# Nanobody design against an archaeal iron-sulfur cluster assembly protein

Target, an iron-sulfur cluster assembly protein from a Candidatus Bathyarchaeota archaeon: MPVDESKLSEEERIVYNALKDIRDPELGFSIVEAGFIDEVKVEDGRARIIYHLSAPFCPPIFALQIGLDIKHKLHSLPFIRESEVILVDHWQSEEINKAIRDYKP

Starting nanobody, numbered sequentially along the chain: DVQLVESGGGLVQPGGSLRLSCAASESISRLGVMAWYRQGPGEQRELVAVIFSDGITIYADSVKGRFTISRDNAKNMVYLLMSNLRPEDTAVYYCNRYHGEPWGQGTQVTVSS

Modelled complex:
């Protein structure tokens, strides 16, 4: 489901806007403007971001970079203590999600 | 700051092999995710291969099957074994943690017939 900005809390809006700076490493467009973000949730300093790419077979290295960049960006915000960044609809999502969970920004 | 010293580059013919080495000033066990990047002339630095502390590796499609990233935590070293090299692999190669700074000077790889 696309993110409805009108329903975001103040902190969720700050996060969403910060994610706009993240660029697809292959094509250079904003991942937010391209519609790749499916969920932005922030509660008690814990962020949950669900994202997808344009196709399930997009190169795994680019899928990984986007997820790691999201996690890095989240932890640059002073009110974020923990994060969960989840890639959906990718053929290698299980391995990539494990890698994202282990990344320590 | 983590200091990184890359080495092992050189001039090689297409189809050749090189082994790149990266020495880090801090424990790579504590740094976690280590990566090799490359930057061709006039290009932005791009991620080539990633190795996680638990041994998961992920490669750019352009190098998968030809390059192997590895780490030796005891020696504080990261390696990139490059085989079946192509002219498009010509670049300065850098190692770092993901989103790490500063960068080392890199090591030049030139693949030329």
């Amino acid at each position: 489901m696309p993110v409805d900005e009108s329903k975001l809390s103040e902190e969720e809006r700050i996060v969403y806007n910060a994610l706009k700076d993240i660029r697809d490493p292959e094509l250079g467009f904003s991942i937010v403007e391209a519609g790749f973000i499916d969920e932005v949730k922030v509660e008690d300093g814990r962020a949950r971001i669900i994202y997808h790419l344009s196709a399930p077979f997009c190169p795994p290295i680019f899928a990984l970079q986007i997820g790691l960049d999201i996690k890095h960006k989240l932890h640059s915000l002073p009110f974020i203590r923990e994060s969960e960044v989840i890639l959906v609809d990718h053929w290698q999502s299980e391995e990539i999600n494990k890698a994202i969970r282990d990344y320590k920004p | 700051d983590v200091q990184l010293v890359e080495s092992g580059g050189g001039l090689v013919q297409p189809g050749g092999s090189l082994r790149l080495s990266c020495a880090a000033s801090e424990s790579i066990s504590r740094l976690g995710v280590m990566a090799w990047y490359r930057q061709g002339p006039g290009e932005q630095r791009e991620l080539v291969a990633v190795i996680f502390s638990d041994g998961i590796t992920i490669y750019a499609d352009s190098v998968k099957g030809r390059f192997t990233i590895s780490r030796d935590n005891a020696k504080n070293m990261v390696y990139l074994l490059m085989s079946n090299l192509r002219p498009e692999d010509t670049a300065v190669y850098y190692c770092n943690r993901y989103h790490g700074e500063p960068w080392g000077q890199g090591t030049q790889v030139t693949v030329s017939s």

All structures and binding outcomes below come from computation, and none from measurement.

## Trial 1: His99Arg

His99Arg in CDR3 leaves predicted affinity essentially unchanged. The binder's histidine hydrogen-bonds to target Asp69 and rests against target His72. Arginine keeps the His72 contact and forms a salt bridge with Asp69, but this charge pairing brings no evident gain. The starting design remains the parent.

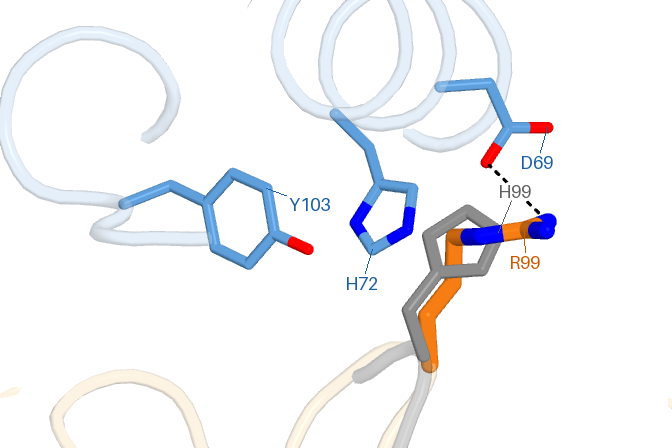
His99Arg beside target Asp69, His72 and Tyr103, with the old side chain gray, the new one orange and target residues blue. Here and below, any dashes link polar atoms that lie close in one sampled model; the text follows the consensus of the predictions, so the two can differ.

## Trial 2: Tyr98Thr

Tyr98Thr in CDR3 makes the modelled interaction much weaker. The parent's tyrosine lies against target Gln65, Leu68 and Tyr103 and hydrogen-bonds to Asp69 and the Gln65 backbone. Threonine is probably too short to preserve that arrangement, although the variant has no reliable binding geometry to inspect.

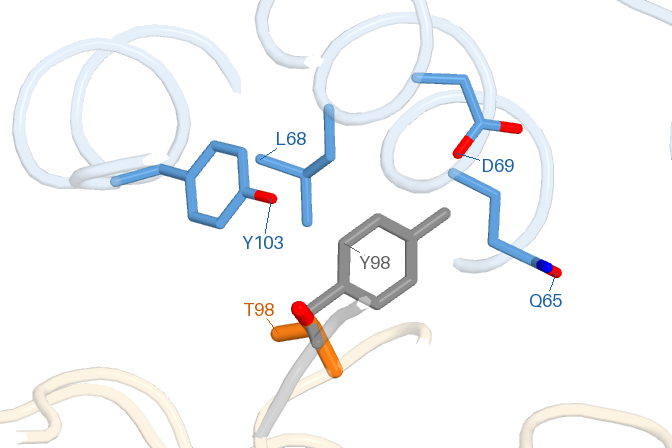
Tyr98Thr, overlaid on the parent's pose, near target Gln65, Leu68, Asp69 and Tyr103.

## Trial 3: Thr57Pro + Ile58Arg + Tyr59Ser

These CDR2 replacements are predicted to be severely damaging, and the binder's placement becomes uncertain. In the parent, Thr57 and Tyr59 only graze the target, while Ile58 meets its nonpolar Pro60, Ile61 and Leu64. Arginine may suit that patch poorly and proline may distort the backbone, but their effects cannot be separated.

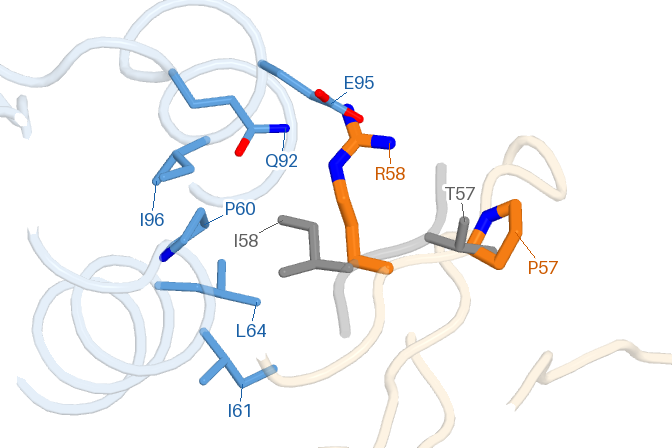
Ile58Arg and Thr57Pro, overlaid on the parent's pose, near target Pro60, Ile61, Leu64 and Glu95.

## Trial 4: Ile58Leu + His99Arg

Predicted affinity is far lower with Ile58Leu + His99Arg, and no dependable complex emerges. Because His99Arg alone is tolerated in this parent, suspicion falls on Ile58Leu or the combination. Leucine is similarly hydrophobic but branches differently, so shape may matter against target Pro60, Ile61 and Leu64.

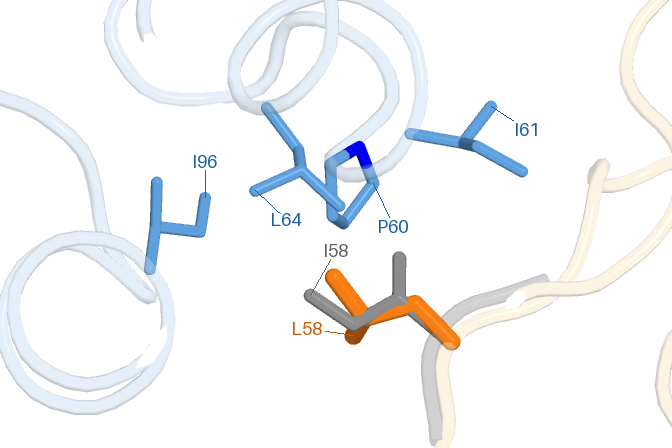
Ile58Leu with target Pro60, Ile61, Leu64 and Ile96.

## Trial 5: Val50Ala + Ile56Arg + His99Tyr

The modelled interaction gets much weaker with this set, leaving the pose unresolved. In CDR2, alanine shortens the side chain that meets target Leu64, and arginine puts a positive charge where Ile56 lies against target Glu95 and Lys98. Tyrosine replaces the histidine bonded to target Asp69. Any of these could contribute.

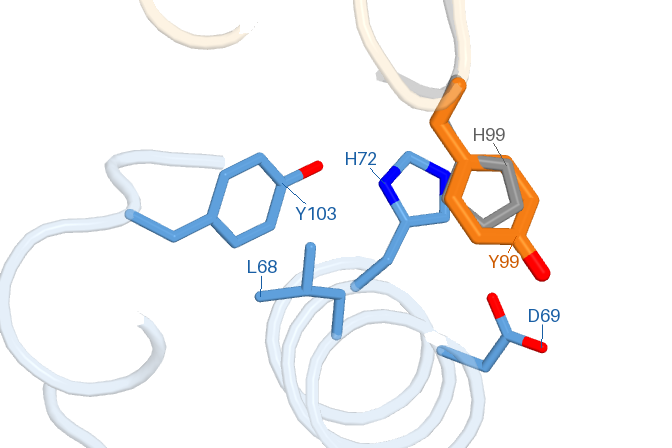
His99Tyr with target Leu68, Asp69, His72 and Tyr103.

## Trial 6: Tyr98Arg

Tyr98Arg is predicted to be highly damaging. Arginine could in principle pair with target Asp69, yet the variant cannot be placed with confidence. A flexible, charged chain may be a poor substitute for the ring lying against target Leu68 and Tyr103.

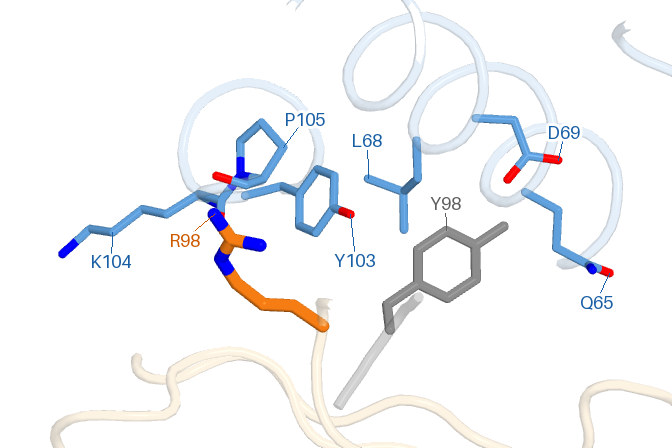
Tyr98Arg, overlaid on the parent's pose, near target Gln65, Leu68, Asp69 and Tyr103.

## Trial 7: Val50Asn + Ile56Arg

This pair lowers predicted affinity sharply. The binder's Asn50 still reaches target Leu64, now setting a polar amide against a nonpolar side chain. Its Arg56 contacts target Lys98 but loses Glu95. Binder Asp54 gives up its salt bridge with Lys98, and framework Asp61 leaves target Pro59. Charge repulsion near Lys98 is a plausible contributor.

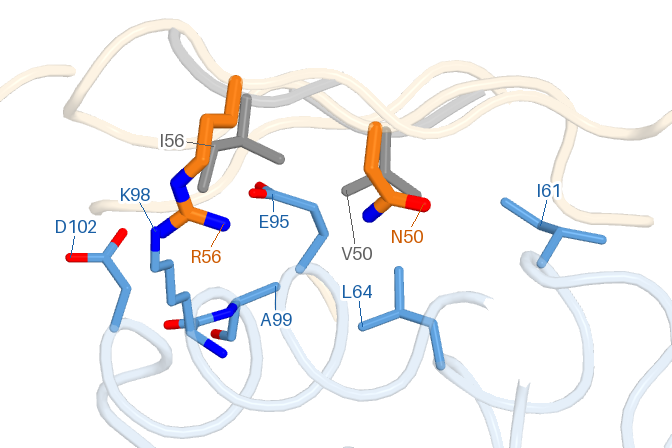
Ile56Arg and Val50Asn with target Leu64, Glu95, Lys98 and Ala99.

## Trial 8: Phe52Met

Phe52Met in CDR2 makes the modelled interaction stronger, and the variant becomes the parent. Phenylalanine contacts target Leu64 and Ala99, whereas methionine lies along Lys98 and Ala99. Backbone hydrogen bonds appear from binder Ser53 to target Asp102 and from binder Arg30 to target Lys104, and binder Val33 now meets Asp102.

The binder's Asp54 is no longer close to the like-charged Asp102, though its Asp61 loses target Pro59. The flexible methionine seems to let CDR1 and CDR2 settle better against the target's C-terminal helix.

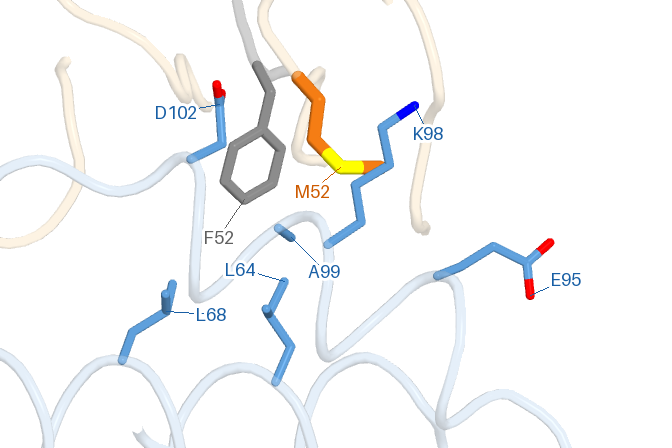
Phe52Met with target Leu64, Lys98, Ala99 and Asp102.

## Trial 9: Asp54Ser + Ile56Met + Ile58Leu

Against the new parent, these CDR2 replacements give much lower predicted affinity. Uncharged Ser54 cannot keep the salt bridge to target Lys98, and Met56 shifts from Lys98 to Glu95. Leu58 retains target Pro60, Ile61 and Leu64 but loses Glu95 and Ile96. In CDR1, Val33 parts from target Asp102 and Tyr103, and Arg30 from Lys104. Together these changes suggest a loosened hold on the target's C-terminal region.

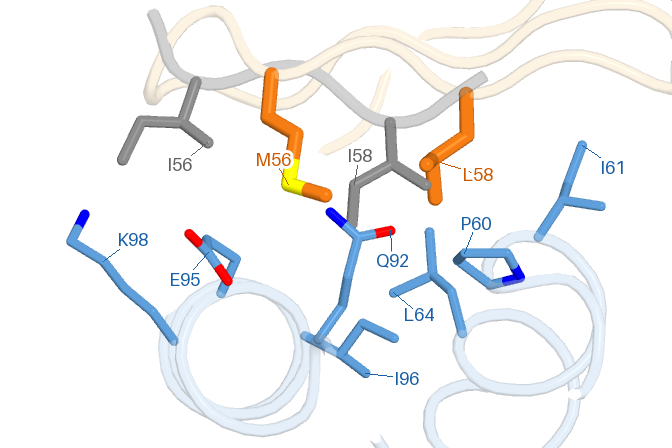
Ile58Leu and Ile56Met with target Ile61, Leu64, Glu95, Ile96 and Lys98.

## Trial 10: Ser53Gly + Tyr59Asp

Ser53Gly + Tyr59Asp weakens the modelled interaction. The parent's Ser53 hydrogen-bonds to target Asp102 through both side chain and backbone, and glycine keeps neither bond. Position 59 only brushes target Ile61 before and after. Binder Asp54 again approaches Asp102, while the binder's Arg30, Val33 and Met52 lose target Lys104, Asp102 and Lys98, respectively. Removing the serine is the likelier cause, though it is not tested alone.

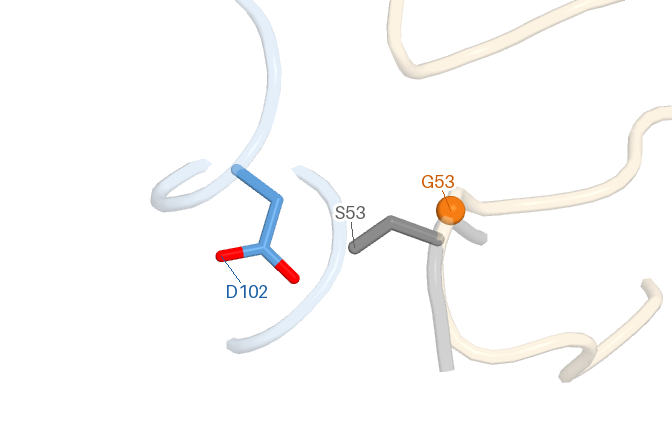
Ser53Gly beside target Asp102.

## Trial 11: Ile56Ser + Tyr98Gly

Ile56Ser + Tyr98Gly is predicted to be advantageous and is carried forward. The binder's Ser56 turns a packing contact with target Lys98 into a hydrogen bond. Its Gly98 gives up the tyrosine's extensive interactions and only skims target Leu68 and Tyr103.

Elsewhere, binder Val33 gains a backbone-to-backbone hydrogen bond with target Asp102, framework Leu47 reaches target Leu64, and binder His99 reaches target Leu68. The binder's Arg30 loses its bond to target Lys104, and its Ile58 leaves Pro60 and Ile61. Removing the side chain at 98 may permit a reseating that threonine and arginine did not, but the parent differs and Ser56 may share the credit.

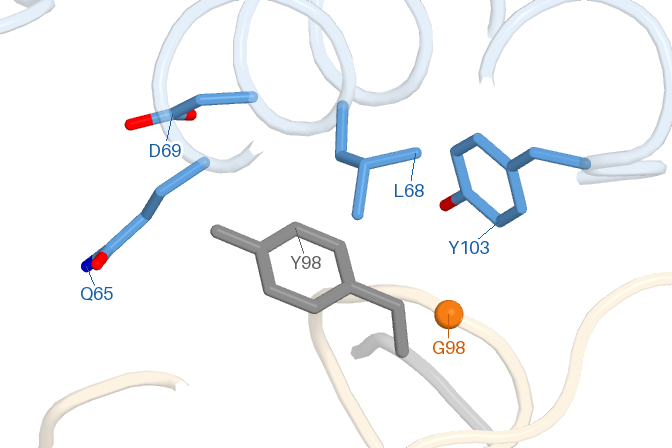
Tyr98Gly with target Gln65, Leu68, Asp69 and Tyr103.

## Trial 12: Arg30Phe + Leu31Tyr + Gly98Phe

Predicted affinity falls with these replacements. The binder's Phe98 restores contact with target Gln65, Leu68, Asp69 and Tyr103. In CDR1, Tyr31 adds a backbone hydrogen bond with target Lys104, while position 30 stays marginal. However, the contacts that binder Val33, Leu47 and His99 gained in trial 11 disappear, which suggests that a ring at 98 competes with that arrangement.

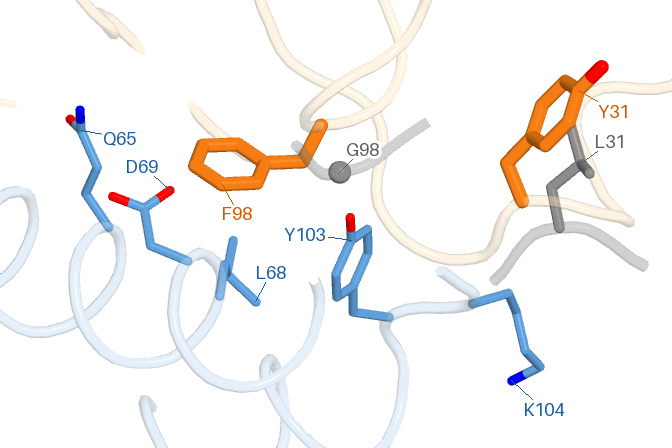
Gly98Phe and Leu31Tyr with target Gln65, Leu68, Asp69, Tyr103 and Lys104.

## Trial 13: His99Arg

In the current parent, His99Arg makes the modelled interaction weaker. The binder's histidine contacts target Leu68, Asp69 and His72 and hydrogen-bonds to Asp69 and Tyr103. Arginine lies against His72 and Tyr103, with a backbone hydrogen bond to His72, but loses Leu68 and Asp69. Unlike in trial 1, it forms no salt bridge, which may explain the different outcome.

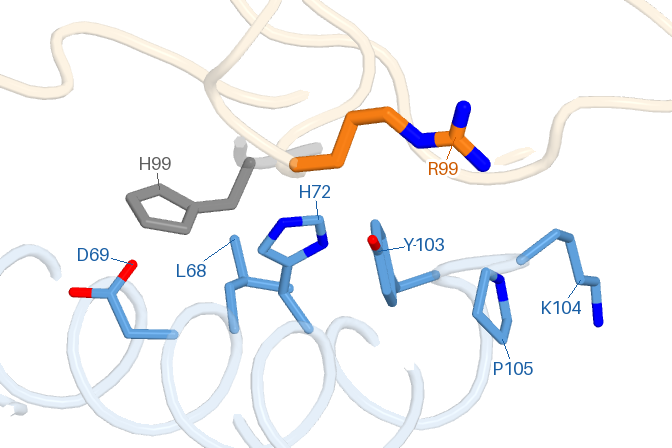
His99Arg with target Leu68, Asp69, His72 and Tyr103.

## Trial 14: Val50Trp + His99Met

This pair is predicted to be very damaging and yields no trustworthy pose. Tryptophan may be too bulky where the binder's valine meets target Leu64, and methionine cannot reproduce the histidine's hydrogen bond to target Asp69. Neither explanation is isolated.

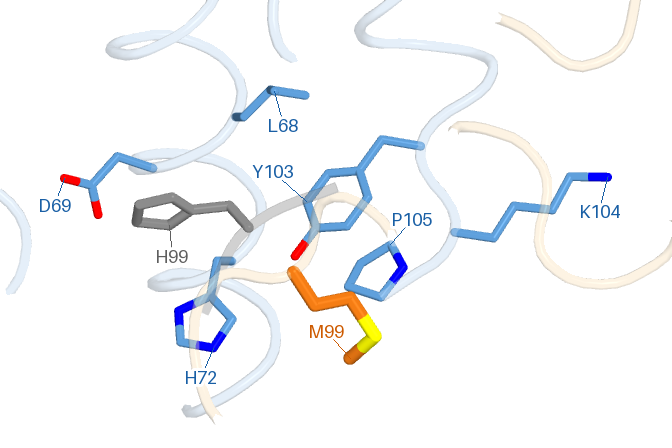
His99Met, overlaid on the parent's pose, near target Leu68, Asp69, His72 and Tyr103.

## Trial 15: Leu31Glu + Ser53Gly + Gly100Leu

With these replacements, predicted affinity drops steeply and the binding mode is unclear. The parent's Leu31 has no persistent target contact, and its Gly100 sits at the edge of target His72, so existing contacts say little about either change. Ser53Gly again removes a hydroxyl bonded to target Asp102, consistent with trial 10.

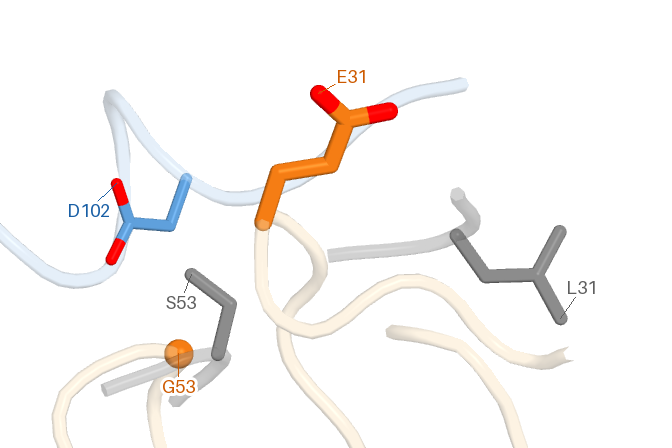
Ser53Gly and Leu31Glu near target Asp102.

## Trial 16: Val33Leu + His99Arg + Gly100Ala

Predicted affinity is higher for this combination, which becomes the parent. In CDR1, the longer Leu33 keeps valine's hydrogen bonds to target Asp102 and its packing against Asp102 and Tyr103, and also reaches Ala99. The binder's Arg99 forms a salt bridge with target Asp69, lies against Leu68, His72 and Tyr103, and makes backbone hydrogen bonds to the last two.

Binder Ala100 makes only slight contact, and binder Ile58 loses target Leu64. Since His99Arg alone is unfavorable in the same parent, the gain appears to depend on Leu33, Ala100 or both, perhaps through better positioning of the arginine.

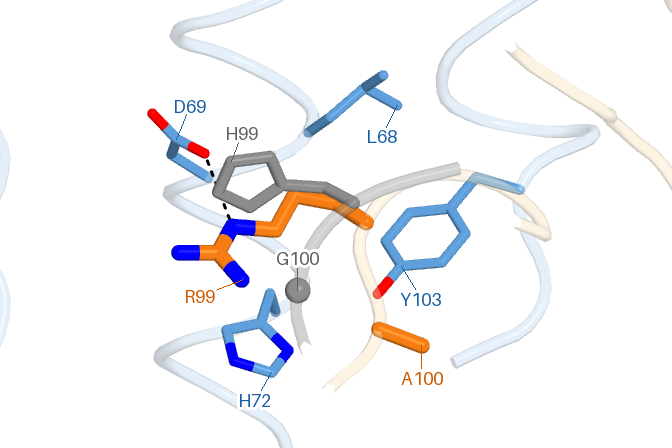
His99Arg and Gly100Ala with target Leu68, Asp69, His72 and Tyr103.

## Trial 17: Gly32Leu + Leu33Met + Ile58Ala

The modelled interaction becomes far weaker with this set, and the complex is poorly defined. Leucine adds bulk at binder position 32, beside target Asp102 and Lys104, and could disturb the neighboring backbone bonds. Methionine reshapes the contact with target Ala99, Asp102 and Tyr103, while alanine trims the side chain that meets target Glu95. The parent is retained.

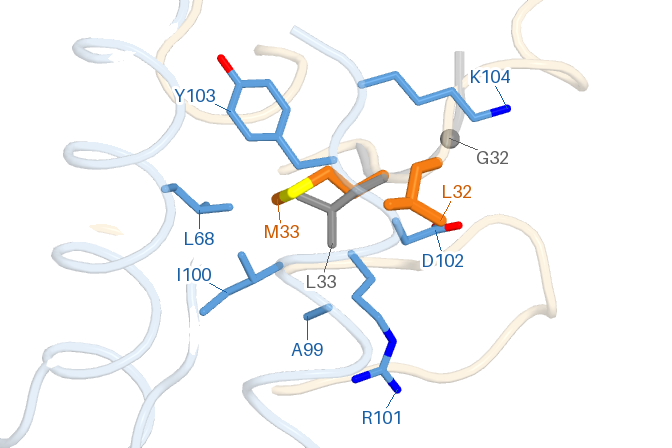
Leu33Met and Gly32Leu, overlaid on the parent's pose, near target Ala99, Asp102, Tyr103 and Lys104.

## Final design

The best design, from trial 16, carries Val33Leu + Phe52Met + Ile56Ser + Tyr98Gly + His99Arg + Gly100Ala. Its predicted affinity is far higher than that of the starting nanobody, and its interface is modelled with confidence.

Final sequence: DVQLVESGGGLVQPGGSLRLSCAASESISRLGLMAWYRQGPGEQRELVAVIMSDGSTIYADSVKGRFTISRDNAKNMVYLLMSNLRPEDTAVYYCNRGRAEPWGQGTQVTVSS

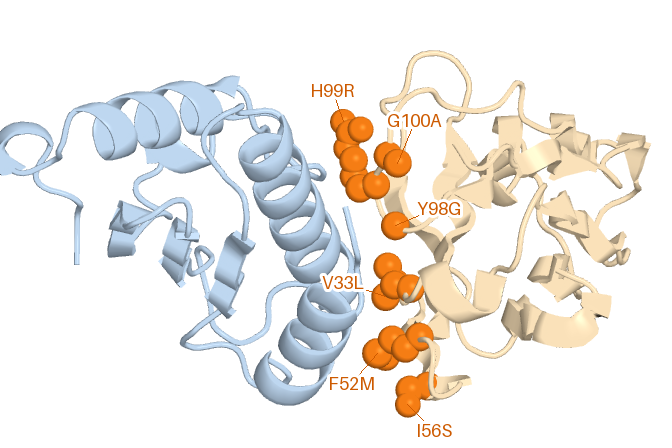
The final complex, with the target pale blue, the binder pale orange and side chains that differ from the start as orange spheres.

## What the predictions favor against this target

Along the target's Lys98 to Tyr103 stretch, the predictions favor nonpolar Leu33 and flexible Met52 against Ala99 and Asp102. Polar partners surround them: binder Ser53 bonds to Asp102, while acidic Asp54 and small Ser56 engage Lys98.

On the target's Ile61 to His72 helix, binder Leu47 and Val50 provide aliphatic cover for Leu64. Binder position 99 suits histidine or arginine, provided it reaches target Asp69. Arginine helps only in combination, here with Leu33 and Ala100. Glycine at 98, introduced with Ser56, is favored despite making little contact.

The predictions argue against threonine or arginine at binder position 98. With less certainty, because the replacements came in groups, they also disfavor arginine at 56, added bulk at 32, and replacing Val50, Ser53, Asp54 or Ile58.